# Reading the mutations of an antibody Fv against a Fodinibius protein

The target was the TLP18.3, Psb32 and MOLO-1 founding protein of phosphatase, from Fodinibius.

Target sequence: MATQELLTEEEEQQIIAAINKTEQKTTGEVRVHIQKQCNGNALEHAARIFHDLGMDATKRKNGVLIYIAFEDHKAAVYAGKGIDKQVQEGYWNDVLNILLTHFKKDEFAKGIQEAISEVAGKLAELYPYEHDDIDELTNEISYQDN

Starting Fv, numbered sequentially along each chain: VH: QVQLQESGPGLVKPSETLSLTCTVSGFSIDDYVWHWVRQAPGKGLEWLGVIYDDGSTSYNTPFTSRLTISVDTSKNQFSLKLSSVTAADTAVYYCARQGDKFRFHWGQGTLVTVSS VL: EIVLTQSPDFQSVTPKEKVTITCRASQSLIGSLHWYQQKPDQSPKLLIKHAASLQSGIPSRFSGSGSGTDFTLTINSLEAEDAATYYCQQDYNGPLTFGQGTKLEIK

In silico complex, binder last:
């Protein structure tokens, strides 16, 4: 399987832990998608996955997808319109450069973890997890926000 | 608080079209992604398909020729039509909203029986 | 499509036992695996998100673990109210899929 060719079990568990830690700090979401090859443009593939998962149809539009096609040496960072409007010009290229810098050193897991950590920090700053969101998660998420 | 309610005929004859509506309260249907899932008696959950906020759809492969999911924004409803039904389509049908942080928020479900 | 295979399909259990349910995926999910509980005549209820994140209001006797293709739901000291069917579900890639379910009954 593609992930097993790139990441050890321990490395994958560390990435999952980073995603879960992000979940605790913000109303936003970060996802990681890894595959062997992409037929065409990595950013377009990332956009399609983002849409297929419904990430662009969220209330705050604050999701981020980290996309990797490792045999093609391609990566992309795709963000929802809500968070994209809140960050400075060039921010997503900075996140992508974290990935690419580590990938040049064969540090794939480390690059992914640092990219998650950077995005999680930005999400926590812009979309902090609030007490009301916790209460709604206990009953039914977001049903009563309006 | 449950804001999703399935409605439609509880009995459908074989070869006819099963038609269900999900009425959404408290949320704009344009702001979310909406799913249909069913559960045959004594069986597991089976995802049928989804309609996105832009009106596009994606259907589970066995259903691509028989399933239509649509939205009526003026009524804040979305609908399922499943053509050419057989007894195998007897199930509890759930509508669901895909909410923030990727959680399904389920309707109460409605049993549809396909029988002569 | 991503196939999820649960084990066991059915288990008859005694209260206070530790129960383990497994879910095997046909490909790595990178933690995009979630667990639901469904009691008779009720809608499914989310227990665990992202393999291991326990949802608010869910008793601490429930836990999730796993990575890659192998995931586990654990009920540590089963209670009578835990008699239900449990499903794993993935949202790593479309179409969204569920495991076939694991039914727990009380002896």
């Amino acid at each position: 399987m593609a992930t097993q060719e790139l990441l050890t079990e321990e490395e994958e568990q560390q990435i999952i832990a980073a995603i879960n830690k992000t979940e605790q700090k913000t109303t936003g979401e970060v996802r990681v998608h890894i595959q062997k090859q992409c037929n065409g443009n990595a950013l377009e593939h990332a956009a399609r996955i983002f849409h297929d998962l419904g990430m662009d149809a969220t209330k705050r539009k604050n999701g981020v997808l980290i996309y990797i096609a490792f045999e093609d040496h391609k990566a992309a960072v795709y963000a929802g319109k809500g968070i994209d409007k809140q960050v400075q010009e060039g921010y997503w290229n900075d996140v992508l450069n974290i990935l690419l810098t580590h990938f040049k050193k064969d540090e794939f897991a480390k690059g992914i973890q640092e990219a998650i950590s950077e995005v999680a920090g930005k999400l926590a700053e812009l979309y902090p997890y609030e007490h009301d969101d916790i209460d709604e998660l206990t009953n039914e998420i977001s049903y009563q926000d309006n | 608080q449950v804001q999703l309610q399935e409605s439609g005929p509880g009995l459908v004859k074989p070869s006819e079209t099963l038609s269900l509506t999900c009425t959404v309260s408290g949320f704009s249907i344009d702001d979310y992604v909406w799913h249909w899932v069913r559960q045959a008696p004594g069986k597991g959950l089976e995802w049928l398909g989804v309609i996105y906020d832009d009106g596009s759809t994606s259907y589970n492969t066995p259903f691509t020729s028989r399933l239509t999911i649509s939205v009526d924004t003026s009524k804040n409803q979305f609908s399922l039509k499943l053509s050419s039904v057989t007894a195998a389509d007897t199930a509890v049908y759930y509508c669901a909203r895909q909410g923030d942080k990727f959680r399904f928020h389920w309707g109460q479900g409605t049993l549809v029986t396909v029988s002569s | 499509e991503i196939v999820l295979t649960q084990s066991p399909d059915f288990q008859s259990v005694t209260p206070k036992e530790k129960v383990t349910i497994t879910c095997r995926a046909s490909q790595s999910l990178i933690g995009s695996l979630h667990w639901y509980q469904q009691k008779p005549d009720q809608s499914p209820k989310l227990l665990i998100k992202h393999a291991a994140s326990l949802q608010s209001g869910i008793p601490s006797r429930f836990s999730g673990s796993g990575s890659g293709t192998d995931f586990t739901l654990t009920i540590n000291s089963l209670e009578a109210e835990d008699a239900a069917t449990y499903y794993c579900q993935q949202d790593y890639n479309g179409p969204l899929t569920f495991g076939q379910g694991t039914k727990l009954e009380i002896k």

All structures and binding effects here were computed rather than measured, so read them as predictions.

## 1. VH R97S + VH F102Y

In CDR-H3, VH R97 had no consistent target contact, and VH F102 grazed target E29, R31 and L53. The pair was predicted to reduce affinity, so the starting design stayed. No reliable pose emerged, leaving no contacts to explain the loss or single out either mutation.

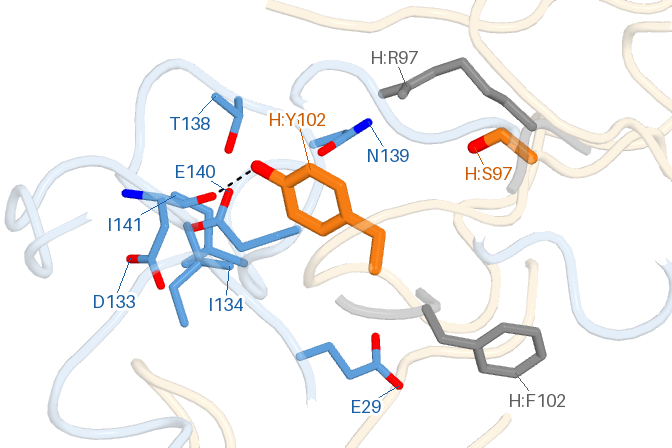
VH R97S + VH F102Y near target E29, D133 and T138, with old side chains gray, new ones orange and target residues blue. Each close-up shows one of several predicted models, with close polar atoms joined by dashes; a bond that most other predictions lack is treated as absent in the text.

## 2. VH D54L

VH D54, in CDR-H2, lightly touched target H51. With leucine there, predicted binding fell sharply, and the variant was dropped. It could not be placed on the target with confidence. So faint a contact hardly explains the loss, though the aspartate may have supported the loop's shape.

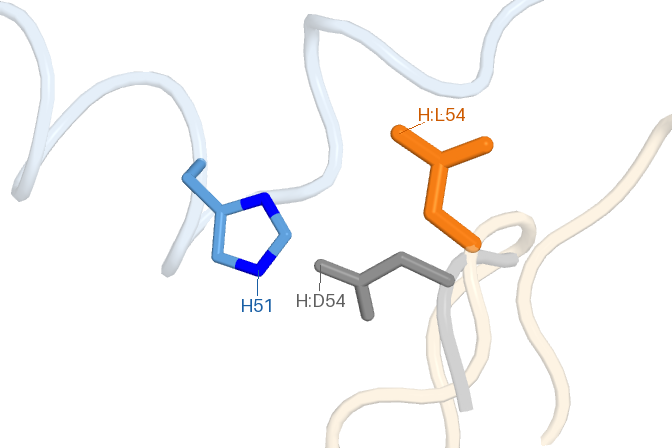
VH D54L laid onto the earlier design's pose, beside target H51.

## 3. VH F102Q + VL K49I

VH F102 grazed target E29, R31 and L53, while framework residue VL K49 packed against target E23 and formed a salt bridge with it. Together the mutations tightened the modeled grip, giving a new best design so far.

VH Q102 brushed the same patch plus target G54 and M55, and VL I49 only skimmed target N20 and E23. Elsewhere, VL H50 gained packing on target E23, VH Y32 on target K59, and VH R103 paired with target D133. Glutamine may suit the partly charged patch better than a ring, but this variant did not separate the mutations.

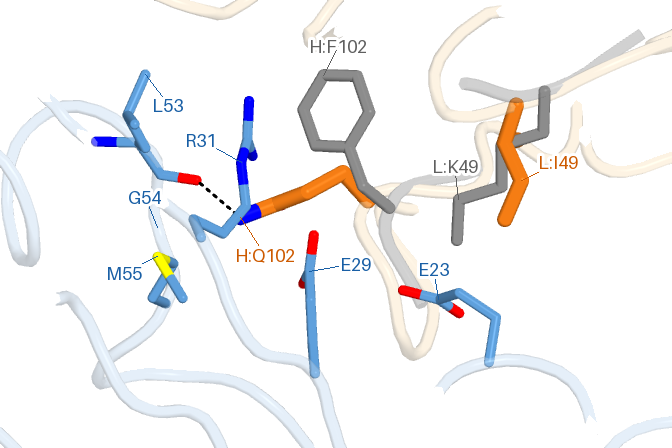
VH F102Q + VL K49I with target E23, E29, R31 and L53.

## 4. VL L96K

VL L96, in CDR-L3, made no lasting contact with the target. Versus the best design so far, the lysine variant was predicted to bind better and was carried forward.

VL K96 just reached target D52 and L53, where its positive charge may have complemented the aspartate. Changes farther away could also have helped: VH F27 packed against target I134, and VH K101 formed a salt bridge with target E136, although VH R103 lost its bridge to target D133.

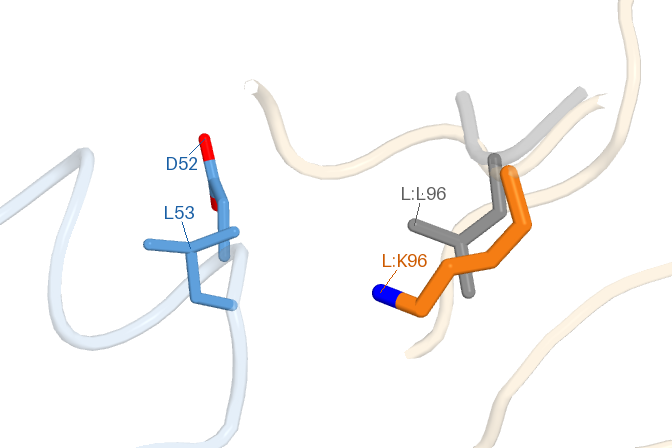
VL L96K beside target D52 and L53.

## 5. VL G31M

VL G31, in CDR-L1, lay just against I16 on a target helix. The modeled interface with methionine was much worse, so glycine stayed.

The new side chain packed on target I16 and I19, but VL S28 lost its packing on target T3, and VL H50 its backbone hydrogen bond to target N20. The added bulk probably displaced its neighbors, showing how a new contact can cost more than it brings.

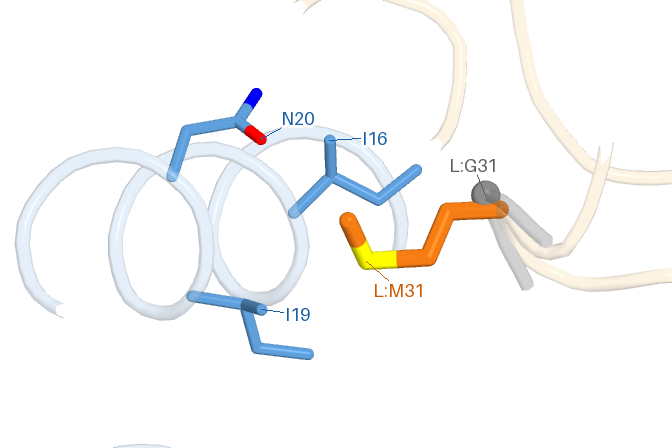
VL G31M with target I16, I19 and N20.

## 6. VH K101Y + VL Y92N

VH K101, in CDR-H3, hydrogen-bonded to the backbone of target E23 and T26, packed on target E23, T27 and E29, and paired with target E136. VL Y92, in CDR-L3, rested on target H33 and hydrogen-bonded to the backbone of target I34. The double mutation was predicted to be strongly affinity-reducing and was discarded.

No dependable pose was obtained. Replacing two well-connected residues plausibly removed important anchors, though the share of each is unknown.

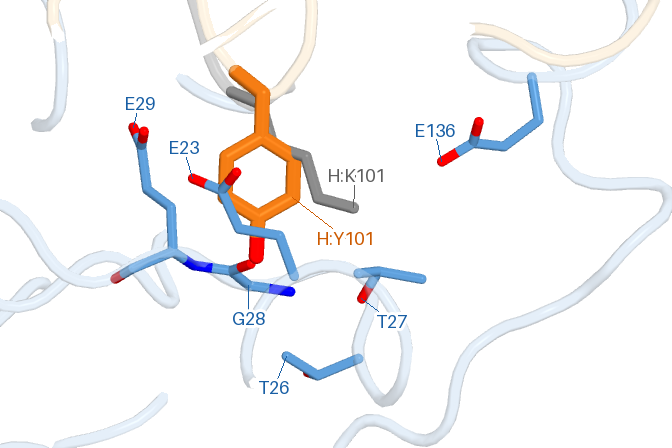
VH K101Y laid onto the earlier design's pose, among target E23, T26, E29 and E136.

## 7. VH K101T + VH R103L

VH K101 held the target loop around T26, and both it and its CDR-H3 neighbor VH R103 formed salt bridges with target E136. Computed binding dropped steeply with this pair, and both original residues were retained.

Threonine only skimmed target E23, T27, E29 and E136, and leucine scarcely reached target E136. This acidic region probably favors long, positively charged side chains.

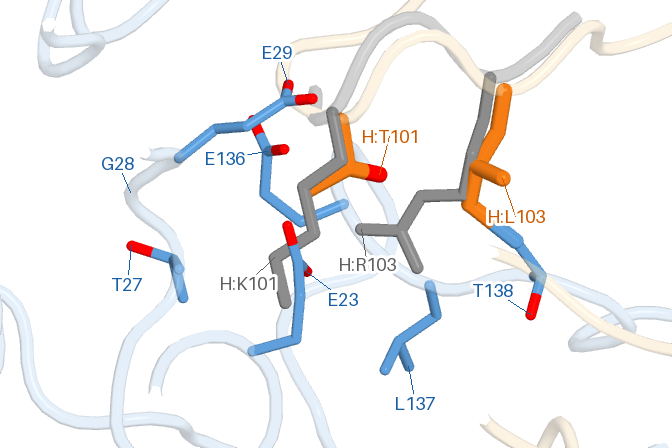
VH K101T + VH R103L with target E23, T27, E29 and E136.

## 8. VL G94L

VL G94, in CDR-L3, made glancing contact with target D52 and L53. Leucine strengthened the predicted hold, and this variant became the best design so far.

VL L94 packed against target D52, and VH D53 gained a salt bridge to target K61, while VH Q102 lost its packing on target E29. Unlike VL G31, this glycine apparently bordered space that a side chain could usefully fill.

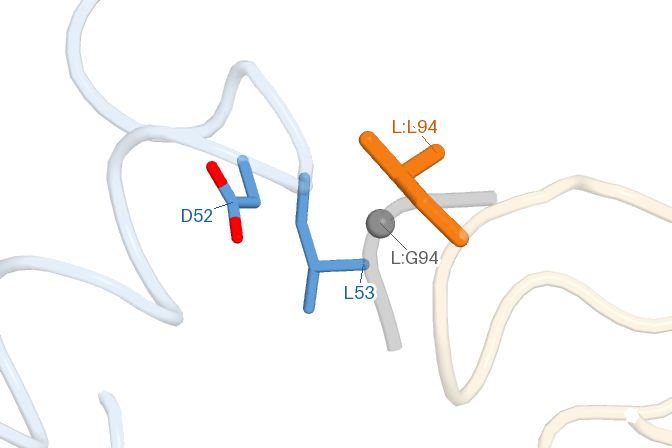
VL G94L beside target D52 and L53.

## 9. VH Q102Y + VL S28N

VH Q102 hydrogen-bonded to target E29. VL S28, in CDR-L1, packed on target T3 and hydrogen-bonded to target E12. Compared with the best design so far, the variant was expected to bind worse and was set aside.

Tyrosine packed on target E29 and R31 without the hydrogen bond, while asparagine kept the bond to target E12 but not the packing. Either loss could have contributed.

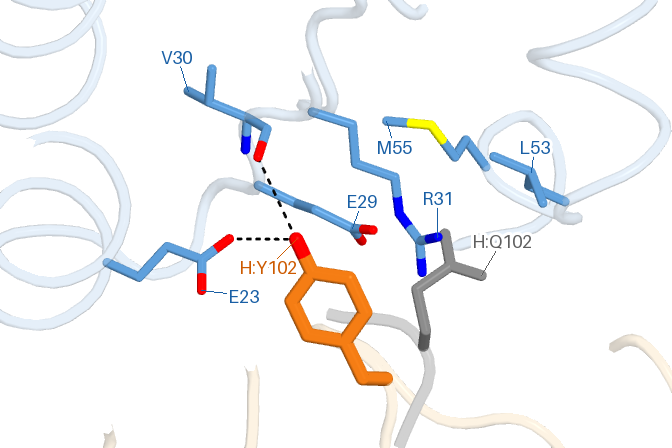
VH Q102Y with target E29, R31, L53 and M55.

## 10. VH Q102F

This mutation alone restored the starting phenylalanine in place of the glutamine bonded to target E29. The predicted interface was far poorer, and glutamine stayed.

The ring packed on target R31, L53 and M55 but could not supply the hydrogen bond, and VL H50 lost its packing on target E23. This isolated comparison supports a contribution from glutamine in variant 3, probably because polar pairing matters more here than hydrophobic bulk.

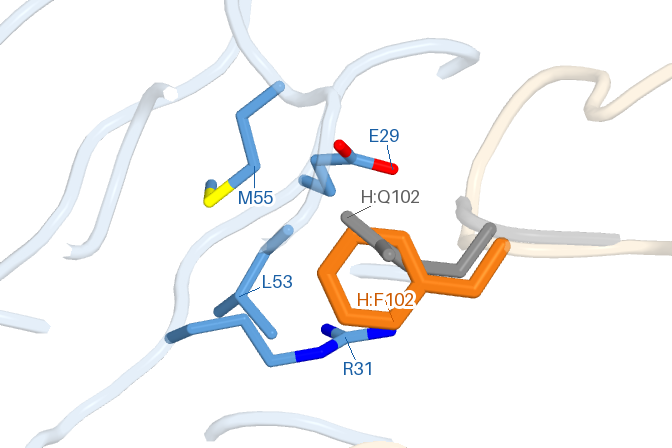
VH Q102F among target E29, R31, L53 and M55.

## 11. VH Q98Y + VL I49N

VH Q98, in CDR-H3, hydrogen-bonded to the backbone of target L53, and VL I49 skimmed target N20 and E23. The prediction for the pair was reduced affinity, so neither was kept.

Tyrosine merely brushed target L53, while asparagine made the same faint contacts as isoleucine. The pose shifted, and VH R97 lost a salt bridge it had by then formed with target D135. The missing backbone bond is a plausible cause, though it was not isolated.

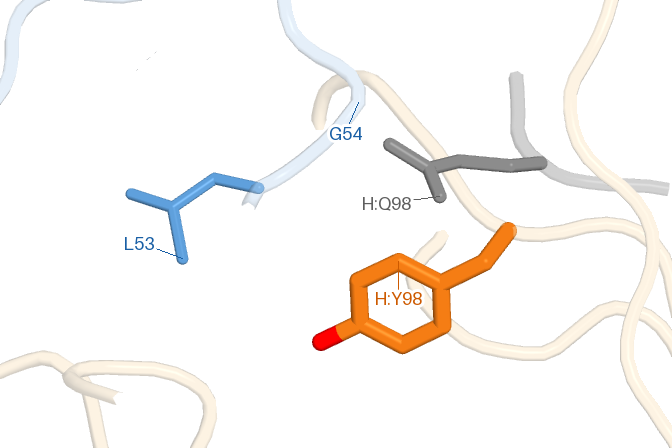
VH Q98Y beside target L53 and G54.

## 12. VL I30Y

VL I30, in CDR-L1, nestled against target T3 and the target strand residues V32 and I34. With tyrosine, modeled binding went down, and isoleucine remained.

The ring packed on target E12 and I34, giving up the packing on target T3 and V32. A compact, branched side chain seems to fit this largely nonpolar spot better.

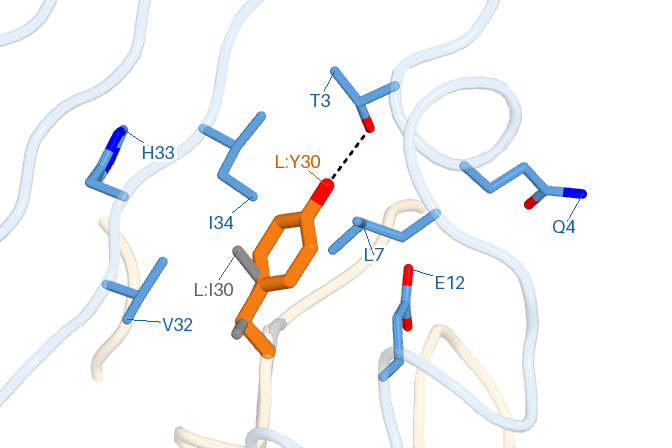
VL I30Y with target T3, E12, V32 and I34.

## 13. VL S56K

VL S56, in CDR-L2, hydrogen-bonded to target E140. Lysine left the predicted grip about as it was and was not adopted.

It bonded to the backbone of target H131 instead. Elsewhere, VH V2 gained packing on target Y143, while VH D53 lost its salt bridge to target K61. Such gains and losses may have roughly canceled.

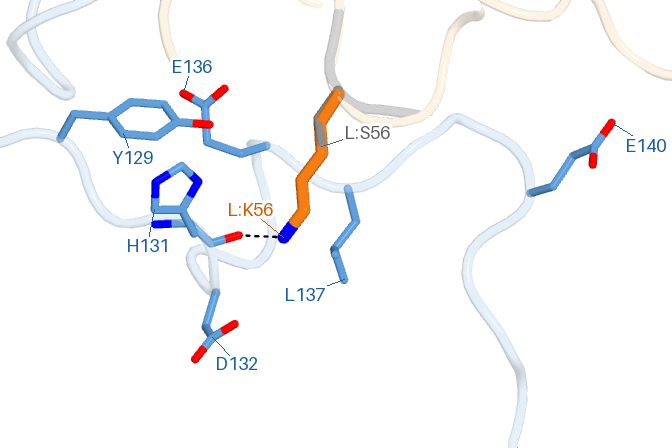
VL S56K near target H131, E136 and E140.

## 14. VL Q27F

VL Q27, in CDR-L1, packed against target M1. Versus the best design so far, the variant was predicted to bind about equally well, so glutamine stayed.

Phenylalanine only grazed that methionine, suggesting that packing at the very end of the target chain contributed little.

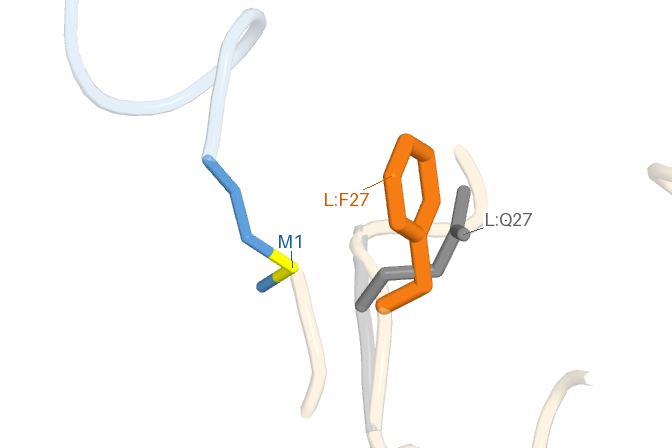
VL Q27F beside target M1.

## 15. VH Q102R + VL D91A

VH Q102 hydrogen-bonded to target E29, while VL D91, in CDR-L3, by now only brushed target L53. The computed interface for the pair was worse, and it was not carried forward.

Arginine formed a salt bridge with target E29 and packed on target L53 and M55, but sat close to the positive target R31. Alanine lightly touched target R31 and L53. Repulsion may have offset the new bridge, and removing a nearby negative charge may have added to the cost.

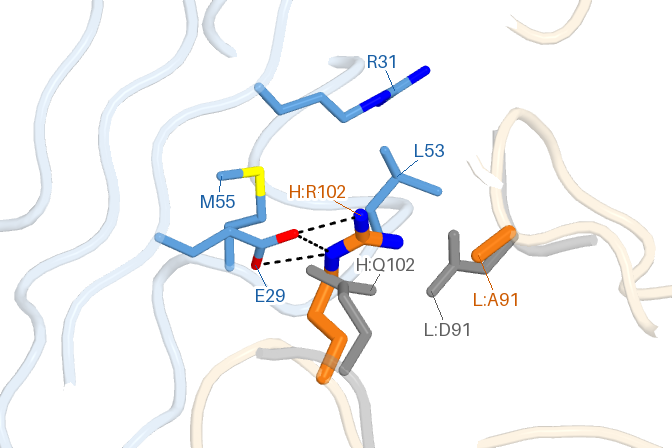
VH Q102R + VL D91A with target E29, R31, L53 and M55.

## 16. VH D31W

VH D31, in CDR-H1, formed a salt bridge with target K59. Tryptophan was predicted to reduce affinity greatly, and aspartate was retained.

The ring made only glancing contact with target A57 and T58. VH D53 also lost its bridge to target K61, and VH F27 its packing on target I134. This basic target loop probably favors an acidic partner over a bulky neutral one.

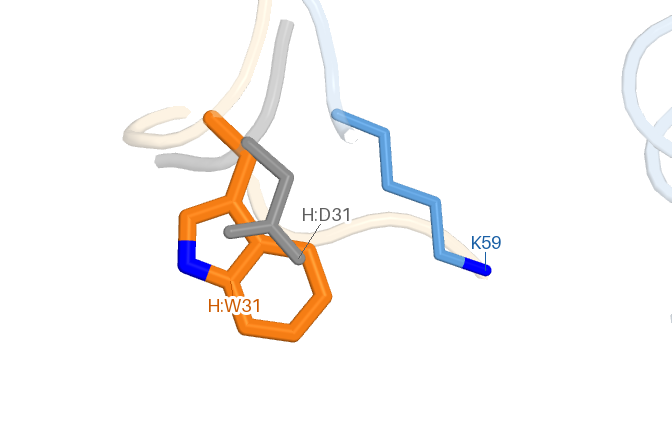
VH D31W beside target K59.

## The best design and what the target wants

The best design overall was variant 8, carrying VH F102Q + VL K49I + VL G94L + VL L96K. It was predicted to bind far better than the start, with a confidently modeled interface.

Final sequence: VH: QVQLQESGPGLVKPSETLSLTCTVSGFSIDDYVWHWVRQAPGKGLEWLGVIYDDGSTSYNTPFTSRLTISVDTSKNQFSLKLSSVTAADTAVYYCARQGDKQRFHWGQGTLVTVSS VL: EIVLTQSPDFQSVTPKEKVTITCRASQSLIGSLHWYQQKPDQSPKLLIIHAASLQSGIPSRFSGSGSGTDFTLTINSLEAEDAATYYCQQDYNLPKTFGQGTKLEIK

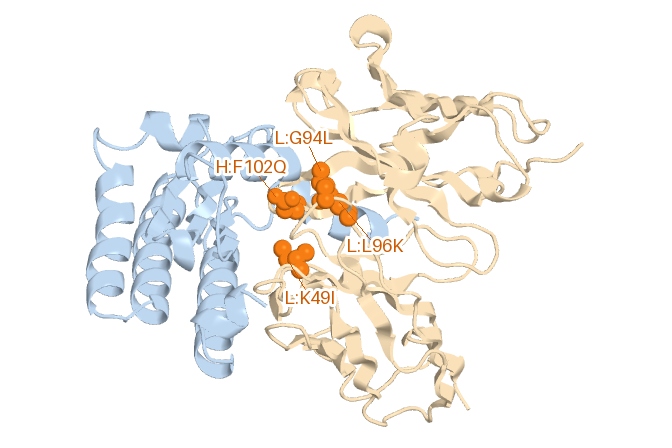
The final complex, with the target pale blue, the binder pale orange and side chains that differ from the start as orange spheres.

The predictions favored matching local charge: acidic VH D31 opposite target K59, and long, basic VH K101 and VH R103 toward target E23 and E136, although those two were changed only in double mutants. At VH 102, between the opposite charges of target E29 and R31, they favored neutral, hydrogen-bonding glutamine. Near target D52 they preferred leucine at VL 94 and lysine at VL 96, and against target V32 and I34, isoleucine at VL 30. The bonds from VH Q98 and VL Y92 to the target backbone also looked worth keeping, again on evidence from paired mutations.

The predictions disfavored bulk at VL 31, leucine at VH 54, and aromatic rings at VH 31, VH 102 and VL 30, whereas VL 27 and VL 56 tolerated the substitutions tried. Added packing appeared to help only where it left the main existing contacts in place.